User: The target is the sodium ABC transporter ATP-binding protein from a Planctomycetota bacterium: MLILSDVAKRFYDPGRGPVAAVDGIDLTLDAGVVALVGANGAGKSTLLRLIATLMKPDHGRITVAGIDAVAEPAAVRRTLGYLSTTTRLWPRLTVAEVLQLAGGFHGLTGDLLAERTAAVAETFGLAPILGQRVSGLSTGQAQRLGLARTLIADPDLIILDEPTTGLDVVAARAFIDSVRTIIRPGRLVLFATHIVAEVSALADRLVVLAHGQVVADGAPAAVAGDLDLAEAIHRLLSEPA

The starting minibinder is: MSERELKNNTFLYLFKMDQVEGQGLDEMSEEERKEALESHAEDARPFLEAIQAAGFTLEEASEKFKDEF

Backbone model:
Amino acid sequence: MLILSDVAKRFYDPGRGPVAAVDGIDLTLDAGVVALVGANGAGKSTLLRLIATLMKPDHGRITVAGIDAVAEPAAVRRTLGYLSTTTRLWPRLTVAEVLQLAGGFHGLTGDLLAERTAAVAETFGLAPILGQRVSGLSTGQAQRLGLARTLIADPDLIILDEPTTGLDVVAARAFIDSVRTIIRPGRLVLFATHIVAEVSALADRLVVLAHGQVVADGAPAAVAGDLDLAEAIHRLLSEPA
Amino acid sequence: MSERELKNNTFLYLFKMDQVEGQGLDEMSEEERKEALESHAEDARPFLEAIQAAGFTLEEASEKFKDEF
Repeated sequence: MLILSDVAKRFYDPGRGPVAAVDGIDLTLDAGVVALVGANGAGKSTLLRLIATLMKPDHGRITVAGIDAVAEPAAVRRTLGYLSTTTRLWPRLTVAEVLQLAGGFHGLTGDLLAERTAAVAETFGLAPILGQRVSGLSTGQAQRLGLARTLIADPDLIILDEPTTGLDVVAARAFIDSVRTIIRPGRLVLFATHIVAEVSALADRLVVLAHGQVVADGAPAAVAGDLDLAEAIHRLLSEPA
Repeated sequence: MSERELKNNTFLYLFKMDQVEGQGLDEMSEEERKEALESHAEDARPFLEAIQAAGFTLEEASEKFKDEF
């Protein structure tokens, strides 16, 4: 499904010189719900951007559904959905227009586009507000629209980069419930978070990053052992490189 | 090409480029950033070609619809 072999990415920091944002990661992810956890600067967003083909690794190999992401990045992009805190919704478009634009980009036209638009609108509770403009939406409605847009092409790999950032407690819980509706056999949902409650609520597998490396990988209960999950993660992130 | 079709192709192109530009490209060197933008622009090439076939540059089409998004 997703295979990373010795994947590395370095950046230049004017104050520190080269920084190994991702430092030789080996990782094999199958279908399911995977939480990616780490401190800021641990490499979470860099790793997700590499998988999404927004940048190339310095070395190593990334395979998405059998496709080499370095050799065929456009083919990988057609198989995934990506939602981040920087994903923009255009304020003057209606909900329907946002969904139709995203579907059209993925080559959906005519009756198929209409059918897919209606389906995601129904799934995410957007059908009553299809005619409303993005600028008039609540934060929670806008986040559900962002998720619906991500799902319009029905991808088997879904990447969510800190998707509850900026939501209040009620909206974050509703968003978590929306994520549950997209879980299905053969689908990989990979979400980055710093919120341990989201890991407990959603994840089948927990991958912990520190200093650009995987420091734990397993079911949340196995990673926790006898500890509270939050304490176990804190210990892992506090270990020296 | 109708004005609606021109608008749709303009929006599809700008939508793609807006999604890429918002994704942390500032951490890359200028060469990496340019390569990333060119790779993603390839995904949107049919929409740009449609705009041009209608007799517009991207800049002209973008200006024509700037207040609608």

All structures and binding outcomes here are computed, not measured.

In the first step, can the F47Y/E68I variant out-bind the starting design? Binder F47 rests on target F105, and binder E68 grazes target R92 and L93.

Model: No, it is predicted to fall far short, with no reliable bound structure. The added hydroxyl may suit a nonpolar contact poorly, but either mutation could be responsible. The start remains the working design.

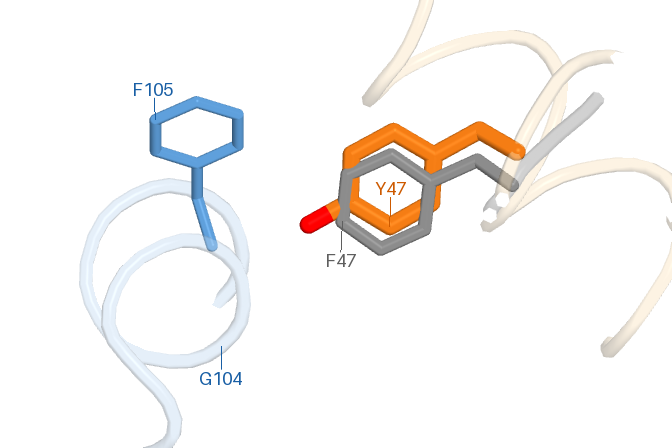
F47Y near target G104 and F105, with the old side chain gray, the new one orange and target residues blue. Only one of the repeated predictions is pictured each time, with dashes for its possible hydrogen bonds; the text counts only contacts that most of the models share.

User: Does D18Q/E32R/F47V improve binding? D18 salt-bridges target R88 and hydrogen-bonds to W90, E32 pairs with target K9, and F47 touches F105.

Model: No, predicted binding is much worse, and the binder's placement is uncertain. Removing two acids that face positive charges plausibly contributes.

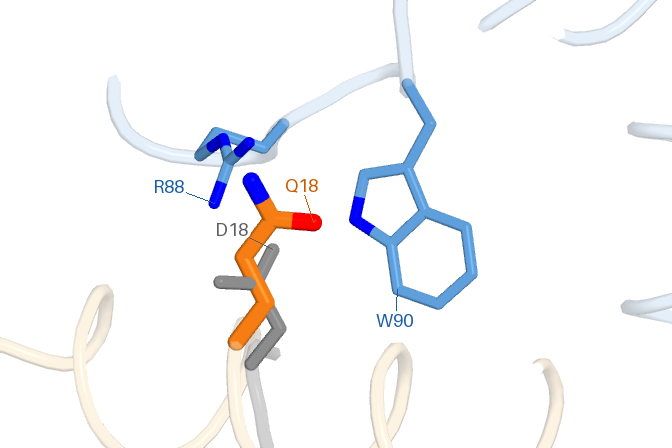
D18Q overlaid on the earlier pose, beside target R88 and W90.

User: What verdict would you give L12E/Q23D/D67R? L12 lies against target L101, G104 and F105; Q23 hydrogen-bonds to target Y82 and S84; D67 pairs with R92.

Model: Unfavourable; predicted binding drops sharply, and no convincing complex emerges. Likely liabilities are an acid on a hydrophobic patch and an arginine facing target R92.

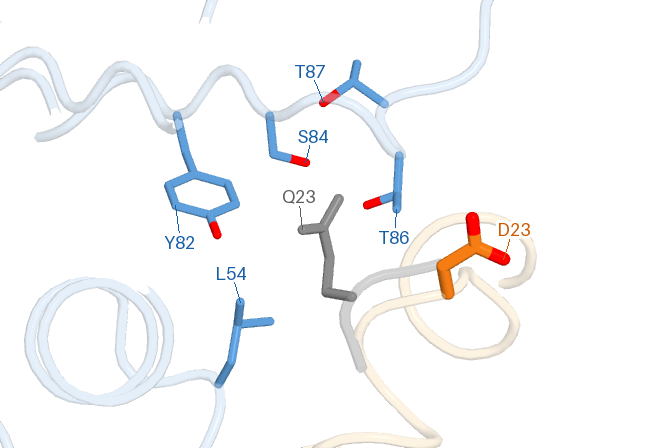
Q23D overlaid on the earlier pose, near target L54, Y82 and S84.

User: What happens with F11W/E27D/K66E? Binder F11 contacts target W90, L93 and L101, E27 salt-bridges R49, and K66 brushes R92.

Model: Modelled binding gets much weaker. D27 keeps the bridge, but W11 retains only L93, E66 makes no stable contact, and binder D67 loses its bridge to R92. Tryptophan may be too bulky here.

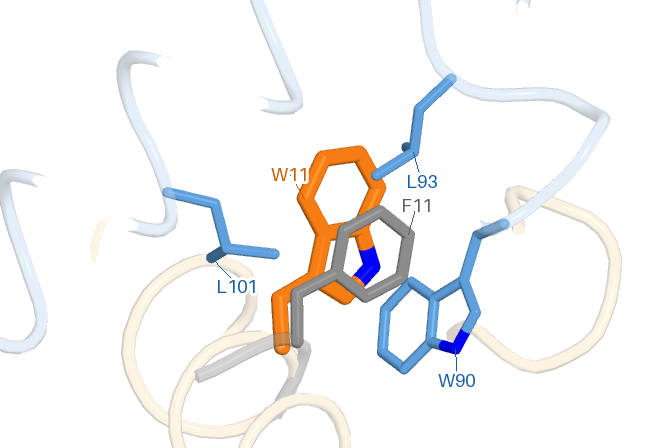
F11W beside target W90, L93 and L101.

User: Say whether L25P/E27K/D67Y raises binding. Loop residue L25 has no consistent partner, while E27 and D67 bridge to target R49 and R92.

Model: It doesn't; it greatly lowers predicted binding. K27 meets a like charge in R49, Y67 keeps only a backbone hydrogen bond, and binder D18 loses its bridge to R88. The lost ion pairs may add up, and proline may distort the loop.

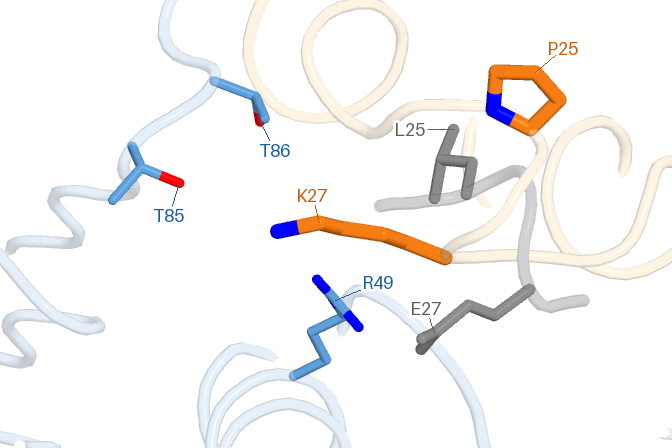
E27K and L25P near target R49, T85 and T86, with the old binder overlaid on the new pose.

User: Can L12R/E32V/F69S out-bind the working design? L12 covers the target's L101 patch, E32 pairs with K9, and terminal F69 touches W90.

Model: No, it falls far short in the prediction, which finds no dependable pose. Giving up two hydrophobic contacts and a salt bridge probably costs too much.

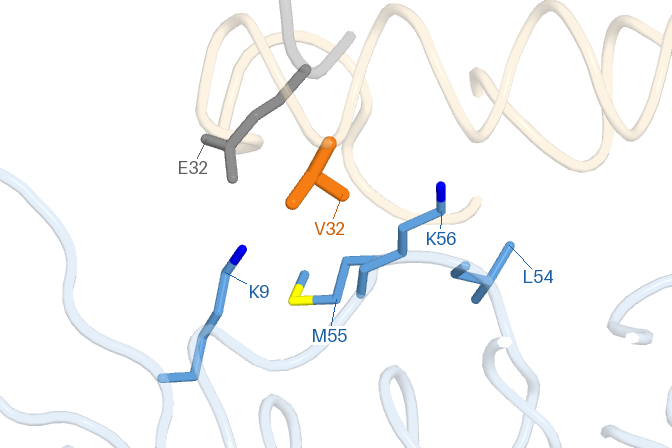
E32V overlaid on the earlier pose, near target K9, M55 and K56.

User: Does L12A/F47L improve binding? Both original residues touch target F105, and L12 also reaches L101 and G104.

Model: No, expected binding is much worse. L47 still meets F105, but A12 only grazes L101, suggesting that alanine leaves this patch underfilled.

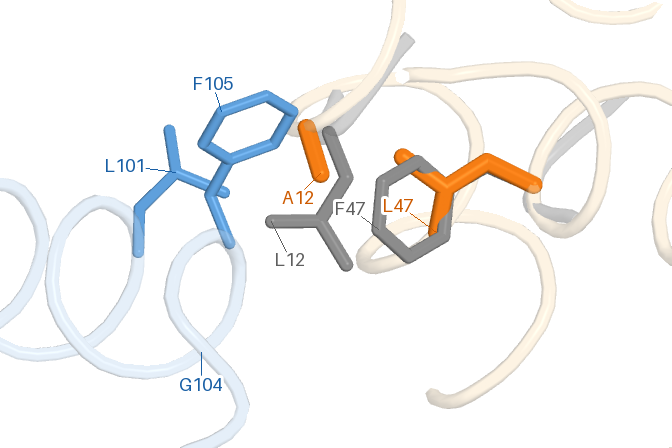
L12A and F47L beside target L101, G104 and F105.

User: What is your verdict on F11T/E27H/E32F? Binder F11 sits against target W90, L93 and L101, while the glutamates pair with R49 and K9.

Model: Unfavourable; computed binding falls steeply, without a trustworthy pose. Losing aromatic packing along with both acids is a likely cause.

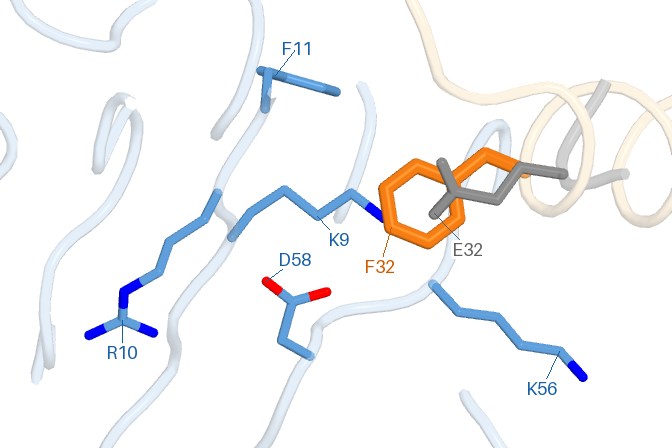
E32F overlaid on the earlier pose, near target K9, K56 and D58.

User: What happens with F15Y/F69R? F15, on the first helix, contacts target W90, L101, A102 and R149; F69 touches W90.

Model: Predicted binding improves, and this becomes the working design. Y15 keeps those partners and adds F105. R69 still lies on W90 and gains a backbone-to-backbone hydrogen bond with target R92. Fuller packing or the new bond could explain the gain.

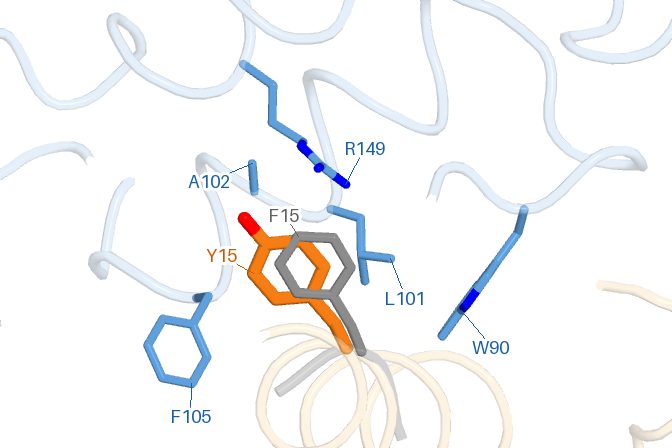
F15Y among target W90, L101, A102, F105 and R149.

User: Say whether L12I/E27D/R69K raises binding. L12 covers the target's L101 patch, E27 bridges to R49, and R69 meets W90 and R92.

Model: It doesn't; predicted binding is far lower. Although the mutations are conservative, none of the new residues holds a stable contact, and binder Y15 loses F105. Side-chain shape and reach may matter as much as chemical class.

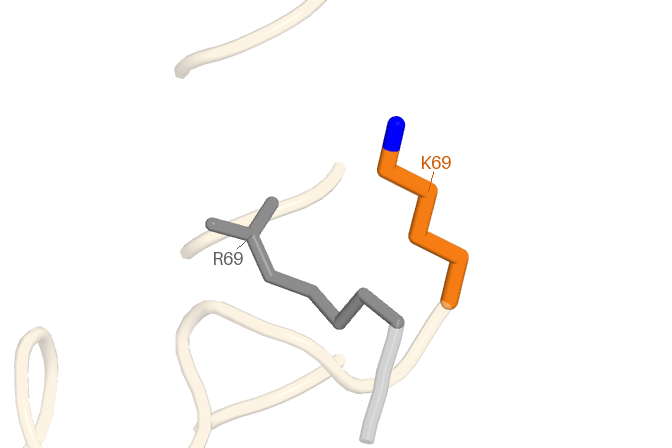
R69K, with the old binder overlaid on the new pose.

User: Can Q23E/M28F/E68M out-bind the working design? Q23 touches target L54 and hydrogen-bonds to Y82, S84 and T86; M28 rests on M55; E68 skims R92 and L93.

Model: No, it is predicted to tie, so the working design stays. Most contacts persist, perhaps explaining the tolerance, although the T86 bond and binder D18's salt bridge disappear.

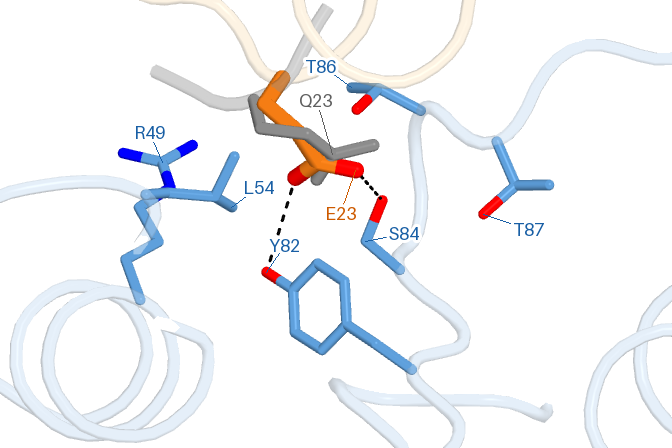
Q23E near target R49, L54, Y82 and S84.

User: Does L14A/H40Y improve binding? L14 leans on target W90, and H40, on the second helix, on L54 and R77.

Model: No, modelled binding is much worse, with no clear docking position. Alanine may leave W90 less covered, or tyrosine may crowd the histidine's site.

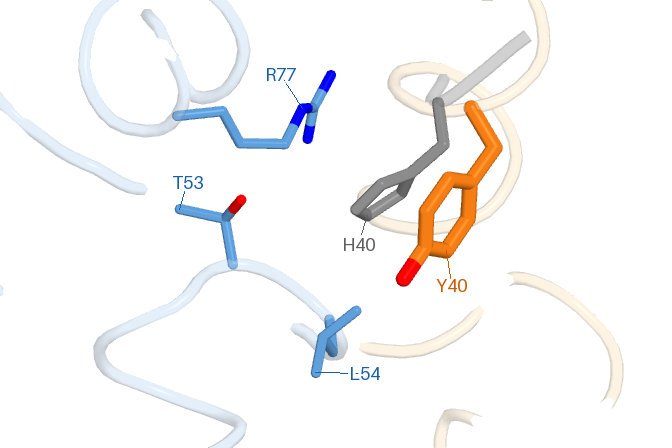
H40Y overlaid on the earlier pose, beside target T53, L54 and R77.

User: What verdict would you give E32D/E35W? E32 pairs with target K9 but lies near acidic D58; E35 currently lacks a steady partner.

Model: Favourable; predicted binding goes up, and both mutations carry forward. D32 keeps K9 without approaching D58, W35 spreads over target T53, M55, K56 and P73, and binder Q19 gains hydrogen bonds to R88 and R149. Reduced repulsion and added packing could each help.

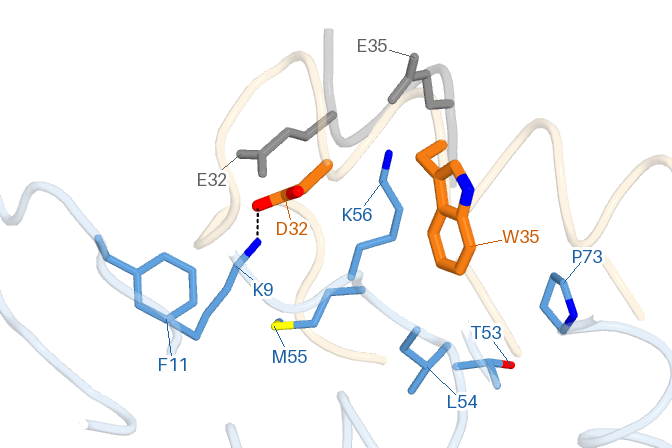
E35W and E32D near target K9, T53, M55, K56 and P73.

User: What happens with Q23M/E27K/W35E? Q23 touches target L54 and Y82 and hydrogen-bonds to S84, E27 bridges to R49, and W35 covers the surface around M55.

Model: Predicted binding improves, giving a new working design. M23 keeps L54 and Y82, and binder L25 and A36 now also meet L54. Yet K27 faces a like charge and E35 only brushes K56. Hydrophobic packing around L54 may compensate, but the contacts don't fully explain the gain.

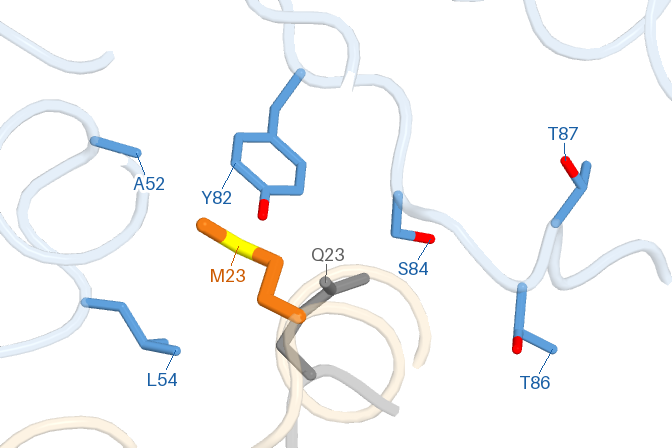
Q23M near target L54, Y82 and S84.

User: Say whether M23L/S39E raises binding. M23 lies against target L54 and Y82, and S39 hydrogen-bonds to R77.

Model: It doesn't; expected binding drops greatly. L23 keeps its partners and E39 salt-bridges R77, but binder Y15 loses packing against W90, and D18 against R88. The first helix may shift unfavourably.

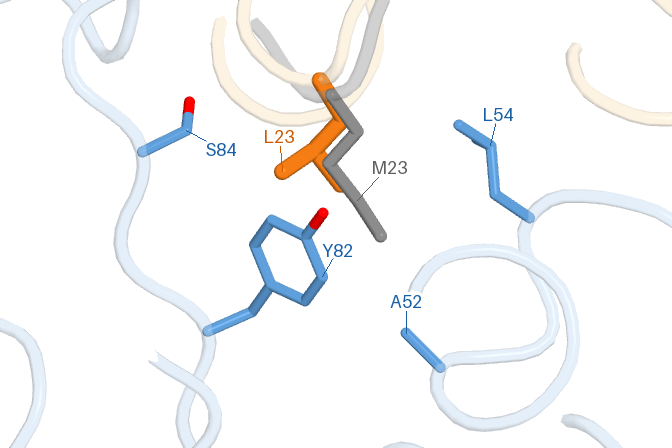
M23L beside target A52, L54, Y82 and S84.

User: Starting from those same M23 and S39 contacts, can M23F/S39W out-bind the working design?

Model: No, it is predicted to fall far short. F23 keeps its partners and W39 reaches target T53, M55, K56 and P73, but the side-chain bond to R77 goes. Binder D18 and L25 also lose packing, so the added bulk may displace useful contacts.

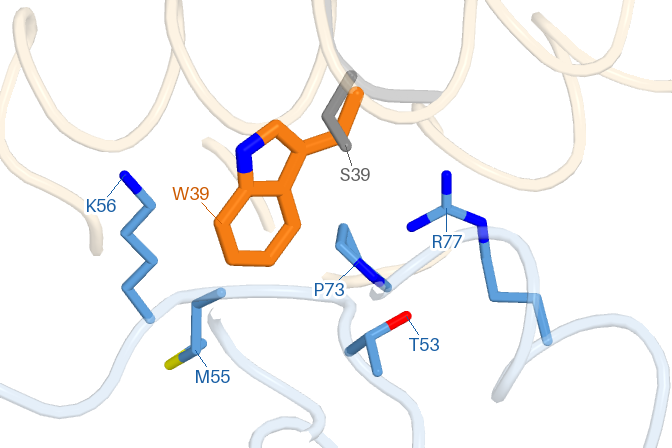
S39W near target T53, M55, K56, P73 and R77.

User: Does K27N/H40R improve binding? K27 sits near target R49; H40 touches L54 and hydrogen-bonds to R77 and the T53 backbone.

Model: No, computed binding is much worse. N27 makes only glancing contacts, while R40 loses those hydrogen bonds and puts positive charge beside R77, probably outweighing any relief near R49.

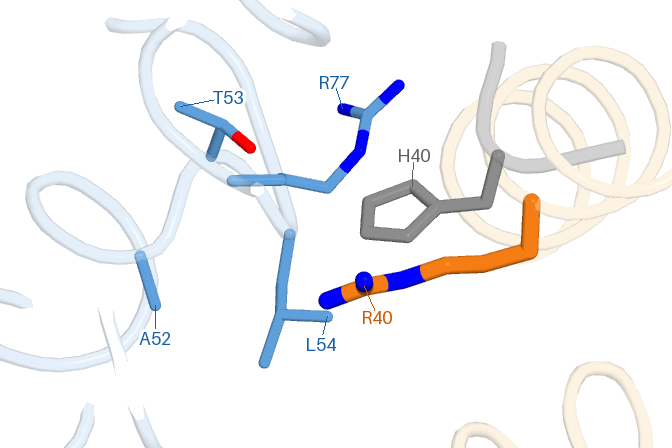
H40R beside target T53, L54 and R77.

User: Which design is best overall?

Model: The one carrying F15Y, Q23M, E27K, E32D and F69R, predicted to bind far better than the start: MSERELKNNTFLYLYKMDQVEGMGLDKMSEEDRKEALESHAEDARPFLEAIQAAGFTLEEASEKFKDER

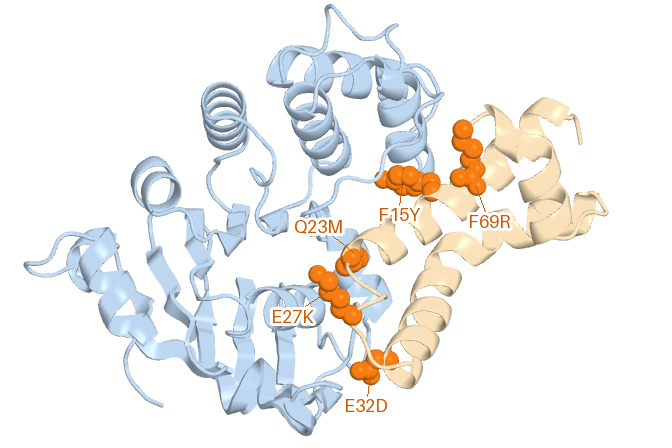
The final complex, with the target pale blue, the binder pale orange and mutated side chains as orange spheres.

User: What does this target want from a binder?

Model: The predictions favour hydrophobic side chains on the first helix, F11, L12, L14 and Y15, covering target W90, L101 and F105 with help from binder F47. A second cluster, binder M23, L25, M28 and A36, surrounds target L54.

Around these, they favour acids at binder positions 18, 32 and 43, facing target R88, K9 and R77. Binder S39 and H40 supply compact hydrogen-bonding groups near R77, and R69 lies on W90. Not every salt bridge is needed, since the best design has none to R49 or R92.

Mutations always come in groups here, so individual effects remain inferences. Still, the predictions argue against shrinking or charging binder position 12, replacing its F11 or F47, enlarging 39 or 40, and removing several acids at once.